The target is the S4 RNA-binding domain of small ribosomal subunit protein eS4 from Sulfolobus acidocaldarius.

Target sequence: VPLAILLKYYLKAVDTTREAKRIIFDGKVLVDGKVRRDYKYPVGLMDVVEIPSADLRVRIIPDNVRYLTTINISREDAKYKFVRIMN

Starting minibinder: DDKEILNFGNWAVIVPIGFLSEETVYNMLMTLARLAIFEAKSIEEEIKNIEEMIEAIKRQLPDKPAAQEVIKFLEKRLEYLRSQ

Here is the predicted structure of the unmutated complex.
């Protein structure tokens, strides 16, 4: 899922795609603790997305068998990172 | 930095384990448990994933009370699955 789509449609943190692109380009959005300025940056299962200025922290988790959703997480929950081990 | 890498089968966690509250350790381990269940495509695979998760938790976090609670949850689910 592109980062801008997550902000607009999943988090509803912004009203427009242009607004999402602006805050991402301005360096206000972190993915897994690192600033990402690419609005197309791919975010997926177990990634953490933060907007510190808005005190917003979510993790992308499974919802039902085949859908992804976000949940709000604490600052402490943002301190650990899940990494997929590939064969 | 004080982060460790803990391995739980298909997932690893990079975590400052000594600095997290028991509640946060519980949330982390329950998330891993739910992933093990979510990724299974059959009852047999779910049993295998849960057995491996229990072993990984016991090996890496034997002294955390939160770990014991998650193990209890997983063992109860194993009992249910094995009776099906």
């Amino acid at each position: 899922v592109p980062l801008a789509i997550l902000l607009k449609y999943y988090l509803k943190a912004v009203d427009t795609t242009r607004e999402a692109k602006r805050i991402i380009f301005d360096g206000k959005v972190l993915v897994d603790g690192k600033v990402r300025r690419d609005y197309k940056y791919p975010v997926g299962l177990m990634d953490v997305v933060e907007i510190p200025s808005a005190d917003l922290r979510v993790r992308i988790i499974p919802d039902n068998v085949r859908y992804l959703t976000t949940i709000n997480i604490s600052r402490e929950d943002a301190k650990y990172k899940f990494v997929r081990i590939m064969n | 930095d004080d982060k460790e890498i803990l391995n739980f089968g298909n997932w690893a966690v990079i975590v400052p384990i000594g600095f997290l509250s028991e509640e946060t350790v519980y949330n982390m381990l329950m998330t891993l448990a739910r992933l093990a269940i979510f990724e299974a495509k059959s009852i047999e695979e779910e049993i295998k994933n849960i057995e491996e998760m229990i072993e990984a938790i016991k090996r890496q976090l034997p002294d955390k009370p939160a770990a014991q609670e998650v193990i209890k949850f997983l063992e109860k689910r194993l009992e249910y699955l094995r009776s099906q």

All structures and outcomes were computed rather than measured, with each effect judged by comparing predicted interfaces.

The first design, L32F, changed a leucine in the binder's first helix that rested against target Phe82. It was predicted to impair binding, so the starting sequence remained the baseline. No reliable bound arrangement emerged, possibly because the larger ring did not fit beside Phe82.

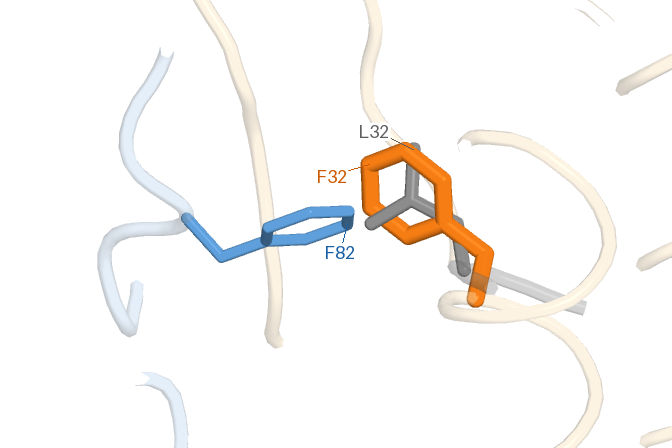
L32F beside target Phe82, with the old side chain gray, the new one orange and the target blue. Throughout, dashed lines are the polar contacts of just the one model drawn; the description keeps to bonds found in a majority of the models.

E4D shortened a first-strand glutamate that had no stable contact with the target. Predicted binding was essentially unchanged, and the mutation was dropped. Aspartate kept the negative charge and likewise found no partner.

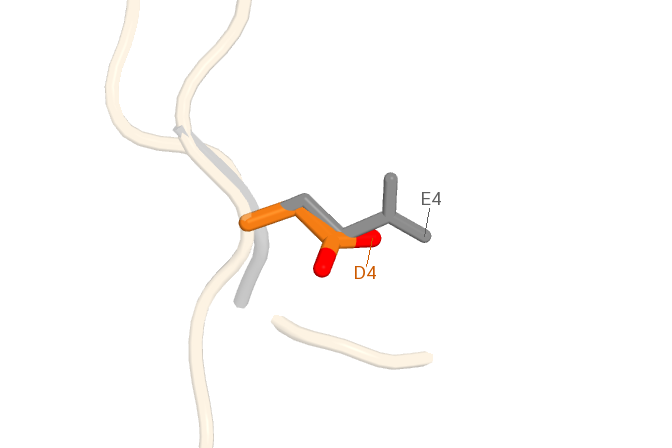
E4D, with no target residue near enough to draw.

T24S+Y26R+F38Y altered the first helix. Binder Thr24 had hydrogen-bonded to target Glu76 and touched Asp77 and Tyr80; Tyr26 had no steady partner, and Phe38 lay against target Pro62 and Val65. This design came out ahead in the prediction and became the baseline. Ser24 hydrogen-bonded to both target Glu76 and Asp77, Tyr38 met target Pro62, Asp63 and Asn64, and Arg26 stayed free. A small hydroxyl side chain may suit the acidic pair, though no mutation was tested alone.

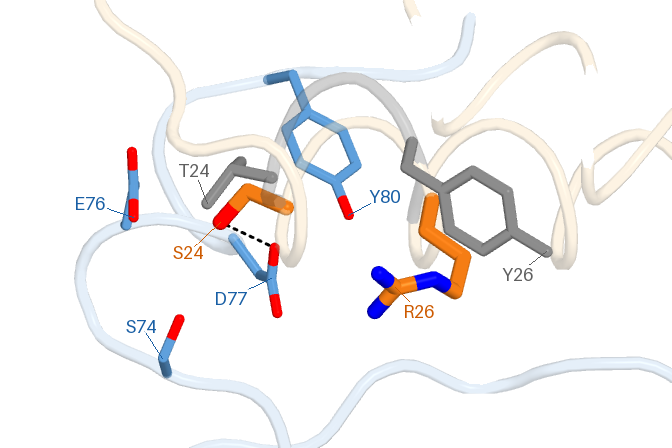
T24S and Y26R with target Ser74, Glu76, Asp77 and Tyr80.

L61F+V70E changed a loop residue and a third-helix residue, neither in steady contact with the target. The pair was expected to enhance affinity slightly and was kept. Neither new side chain engaged the target, but binder Met30 now met target Ile61, and binder Arg34 met target Pro62. Any benefit was probably indirect.

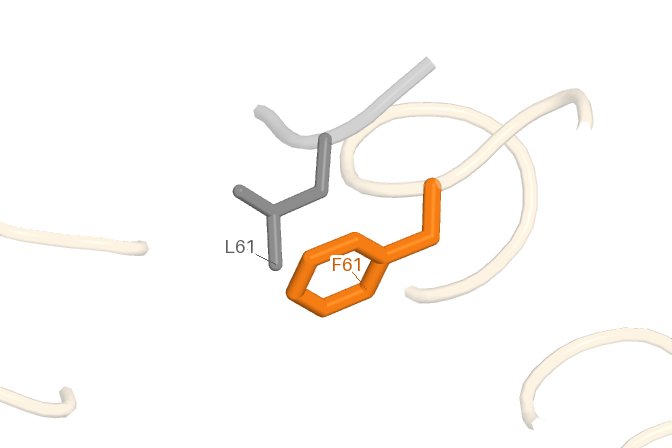
L61F, with no target residue close enough to show.

In S21R+M28F+Y38F, all three positions belonged to the interface. Loop residue Ser21 had hydrogen-bonded to target Glu76, Met28 had touched target Tyr80 and Phe82, and Tyr38 had covered target Leu45, Pro62, Val65 and Leu68. The design came out far behind in the prediction and was discarded. It could not be placed confidently on the target, so lost hydrogen bonds and crowding at position 28 were only possible explanations.

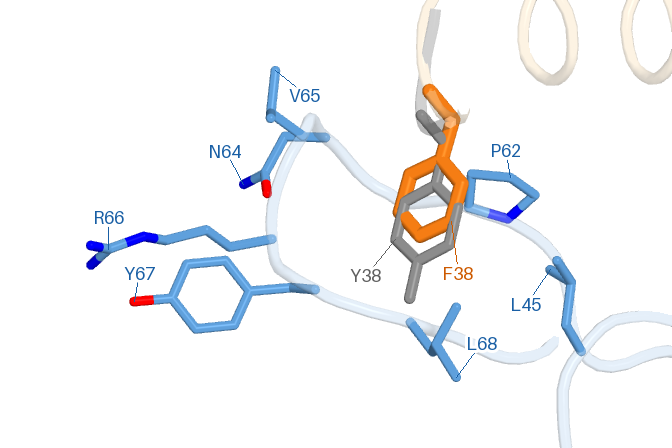
Y38F amid target Leu45, Pro62 and Asn64 through Leu68.

A12G+I14K+E39Q changed two second-strand residues and one in the first helix. Binder Ala12 and Ile14 had formed backbone hydrogen bonds with target Val83 and Lys81, respectively, while Glu39 made a salt bridge to target Arg84. A slight reduction in affinity was expected, and the baseline stood. The backbone bonds survived, but Gly12 lost alanine's contact with target Ile85, and neutral Gln39 lost the salt bridge. Either loss could have contributed.

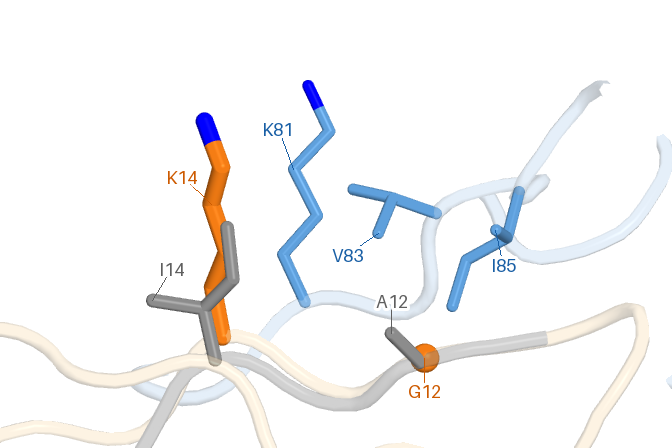
I14K and A12G opposite target Lys81, Val83 and Ile85.

N27Q lengthened a first-helix side chain that hydrogen-bonded to target Asp77. The design came out level in the prediction and was not adopted. Gln27 leaned on Asp77 without the hydrogen bond, suggesting that this bond was dispensable.

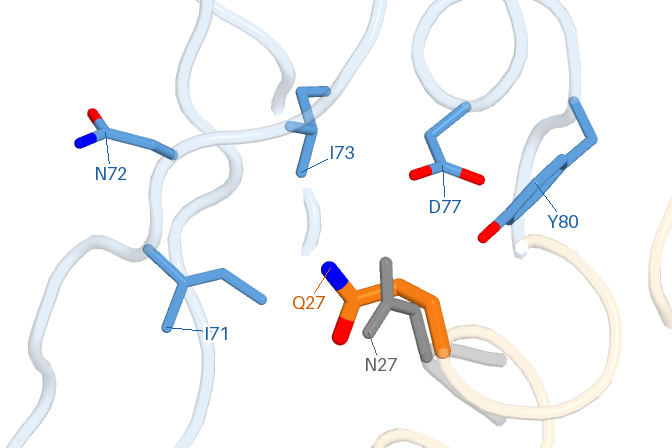
N27Q near target Ile71, Asp77 and Tyr80.

F19P+A36L replaced a loop phenylalanine that grazed target Glu76 and a first-helix alanine with no lasting target contact. The pair was predicted to impair binding and was set aside. Pro19 still only grazed Glu76 and Leu36 found no partner, but binder Ser21 lost its hydrogen bonds to Glu76. Proline restricts the backbone and may have reshaped the loop.

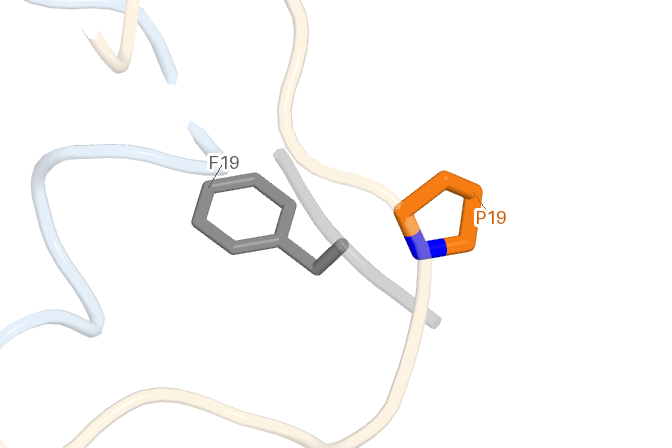
F19P, with the old binder laid onto the new pose and no target residue in range.

V15A+N27T+I37G came next. Second-strand Val15 had brushed target Tyr80, Asn27 had hydrogen-bonded to target Asp77, and first-helix Ile37 had no steady partner. Predicted to improve binding, this design became the baseline. Ala15 still brushed Tyr80, Thr27 sat against Asp77, Gly37 remained unengaged, and binder Trp11 regained an earlier contact with target Leu45. These modest shifts did not clearly explain the gain.

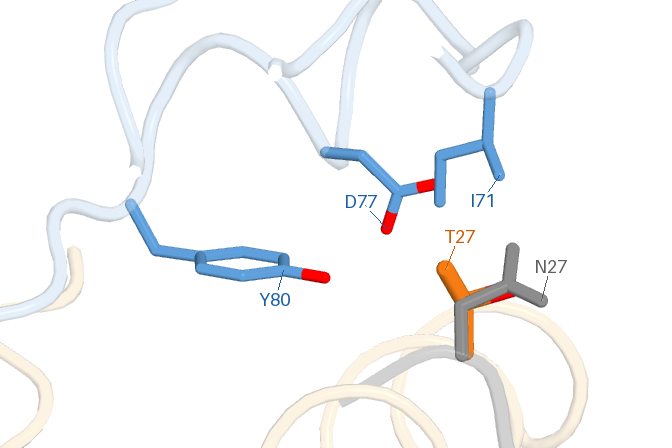
N27T with target Ile71, Asp77 and Tyr80.

W11R+T27N+L29V spanned the second strand and first helix. Binder Trp11 had nestled among target Leu45, Met46, Phe82, Val83 and Arg84; Thr27 had touched target Asp77, and Leu29 had no stable contact. The combination was expected to reduce affinity and was rejected. Arg11 hydrogen-bonded to the backbone of target Phe82 but gave up most of the packing and put a positive charge beside Arg84, a plausible penalty. Asn27 made only glancing contacts, and binder Ser21 and Ser24 each lost a hydrogen bond to target Glu76.

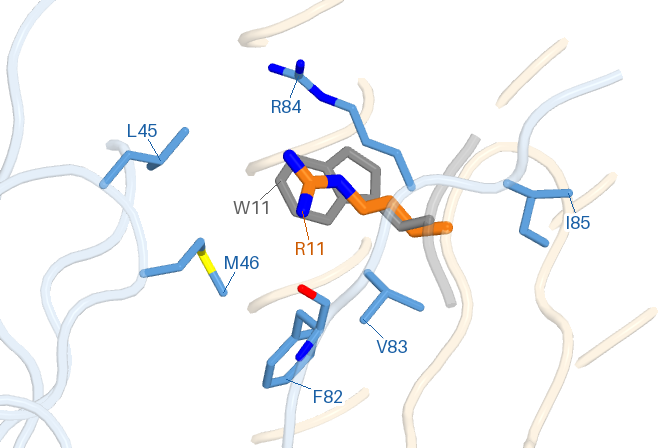
W11R among target Leu45, Met46 and Phe82 through Ile85.

L29V was then tried alone, trimming the leucine that lacked a target partner. It came out slightly ahead in the prediction and was carried forward. Val29 made no steady contact either, leaving the gain unexplained. The result did suggest that the previous setback arose from W11R, T27N or both.

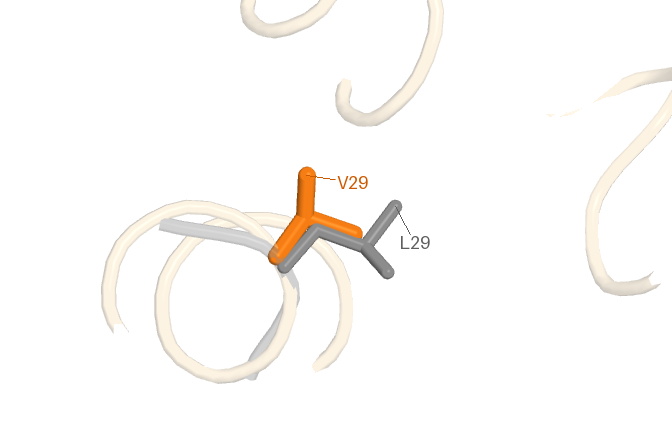
L29V, with no target residue within drawing distance.

A12V+R34S changed strand residue Ala12, which paired with target Val83 and touched Ile85, and helix residue Arg34, which lay along target Ile61 and Pro62 and hydrogen-bonded to the latter's backbone. Expected affinity hardly moved, so the baseline was retained. Val12 added packing against Val83, while Ser34 kept only a contact with Pro62. A gain and a loss may have cancelled.

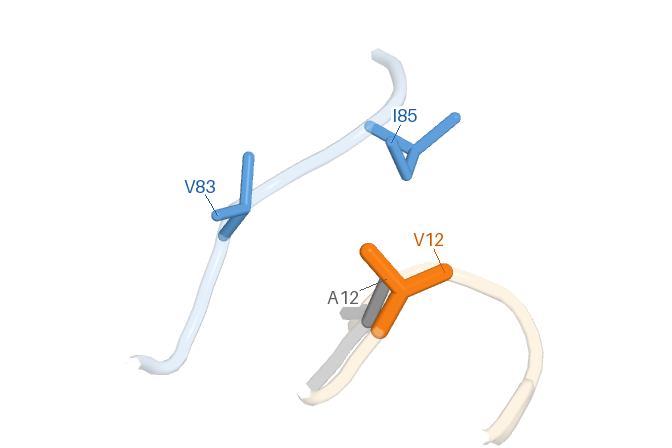
A12V beside target Val83 and Ile85.

W11Y+Y38L+E39Q involved Trp11 in its largely hydrophobic patch, Tyr38 against target Leu45, Pro62, Arg66 and Leu68, and Glu39 paired with target Arg84. The design fell behind in the prediction and was not kept. Tyr11 packed only against Arg84, Leu38 merely skimmed the target, and Gln39 formed no salt bridge. Smaller side chains and the missing charge probably left this surface less well matched.

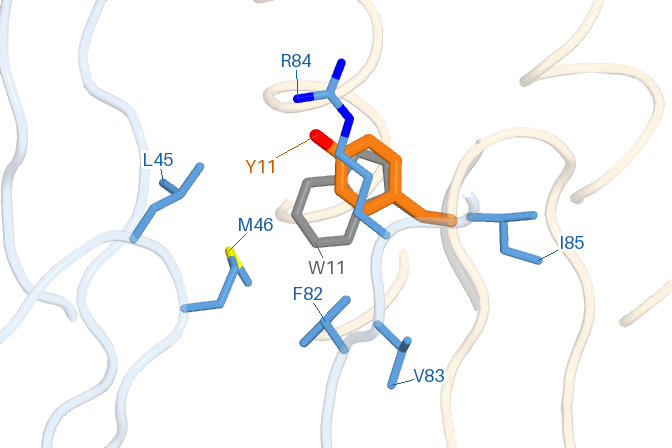
W11Y facing target Leu45, Met46 and Phe82 through Ile85.

T27N+L35V+Y38F ran along the first helix, where Thr27 touched target Asp77, Leu35 reached target Leu45, Met46 and Pro62, and Tyr38 lay by target Leu45, Pro62, Arg66 and Leu68. The mutations were predicted to impair binding, leaving the baseline in place. Asn27 recovered its hydrogen bond to Asp77, but Val35 reached only Met46, and Phe38 traded target Leu45 for Tyr67. Poorer coverage of Leu45 may have outweighed the restored bond.

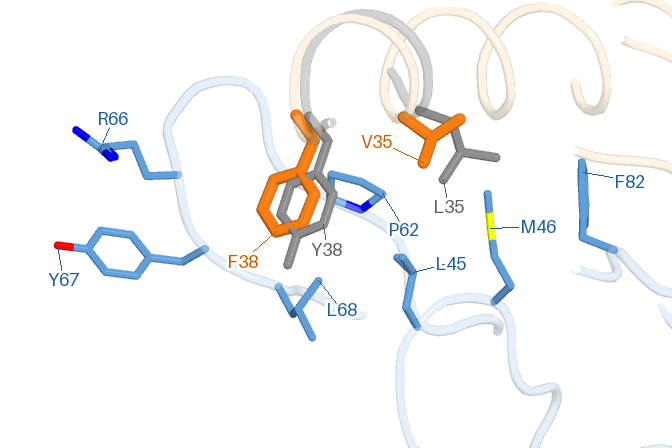
Y38F and L35V near target Leu45, Met46, Pro62, Tyr67 and Leu68.

A12L+S21Y+R34L replaced Ala12 beside target Val83 and Ile85, Ser21 bonded to target Glu76, and Arg34 alongside target Ile61 and Pro62. It was expected to reduce affinity greatly and was abandoned. Leu12 preserved the strand contacts, but Tyr21 and Leu34 touched Glu76 and Pro62 without hydrogen bonds. Binder Ser24 also lost hold of Glu76, so disruption around that acid was a likely contributor.

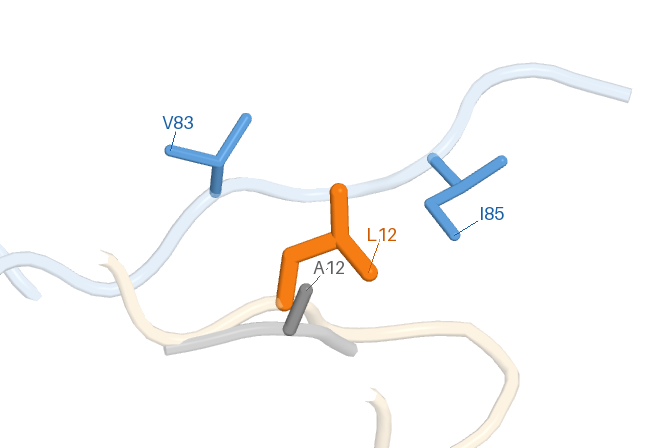
A12L next to target Val83 and Ile85.

The best design was the baseline established by L29V, carrying V15A+T24S+Y26R+N27T+L29V+I37G+F38Y+L61F+V70E. It came out far ahead of the start in the prediction, with moderate confidence in its modelled interface.

Final minibinder: DDKEILNFGNWAVIAPIGFLSEESVRTMVMTLARLAGYEAKSIEEEIKNIEEMIEAIKRQFPDKPAAQEEIKFLEKRLEYLRSQ

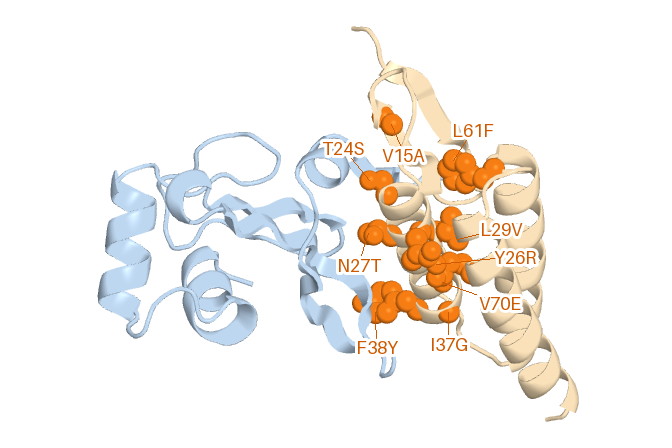
The final complex, with the target pale blue, the binder pale orange and the mutated side chains as orange spheres.

Overall, the predictions favored a binder whose residues 10, 12 and 14 paired backbone to backbone with target Ile85, Val83 and Lys81. Around that pairing they favored hydrophobic coverage: binder Trp11 and Leu35 over target Leu45 and Met46, binder Val13, Met28 and Leu32 against target Phe82, and binder Tyr38 by target Pro62 and Leu68. The preferred polar partners were small hydroxyl residues at binder positions 21, 24 and 27 for target Glu76 and Asp77, and an acid at position 39 for target Arg84.

The predictions argued against phenylalanine at binder position 32. Designs also fell behind when they had bulky residues at 21, proline at 19, arginine or tyrosine at 11, smaller side chains at 35 or 38, or glutamine at 39. Those mutations always came with others, so their individual costs remained uncertain.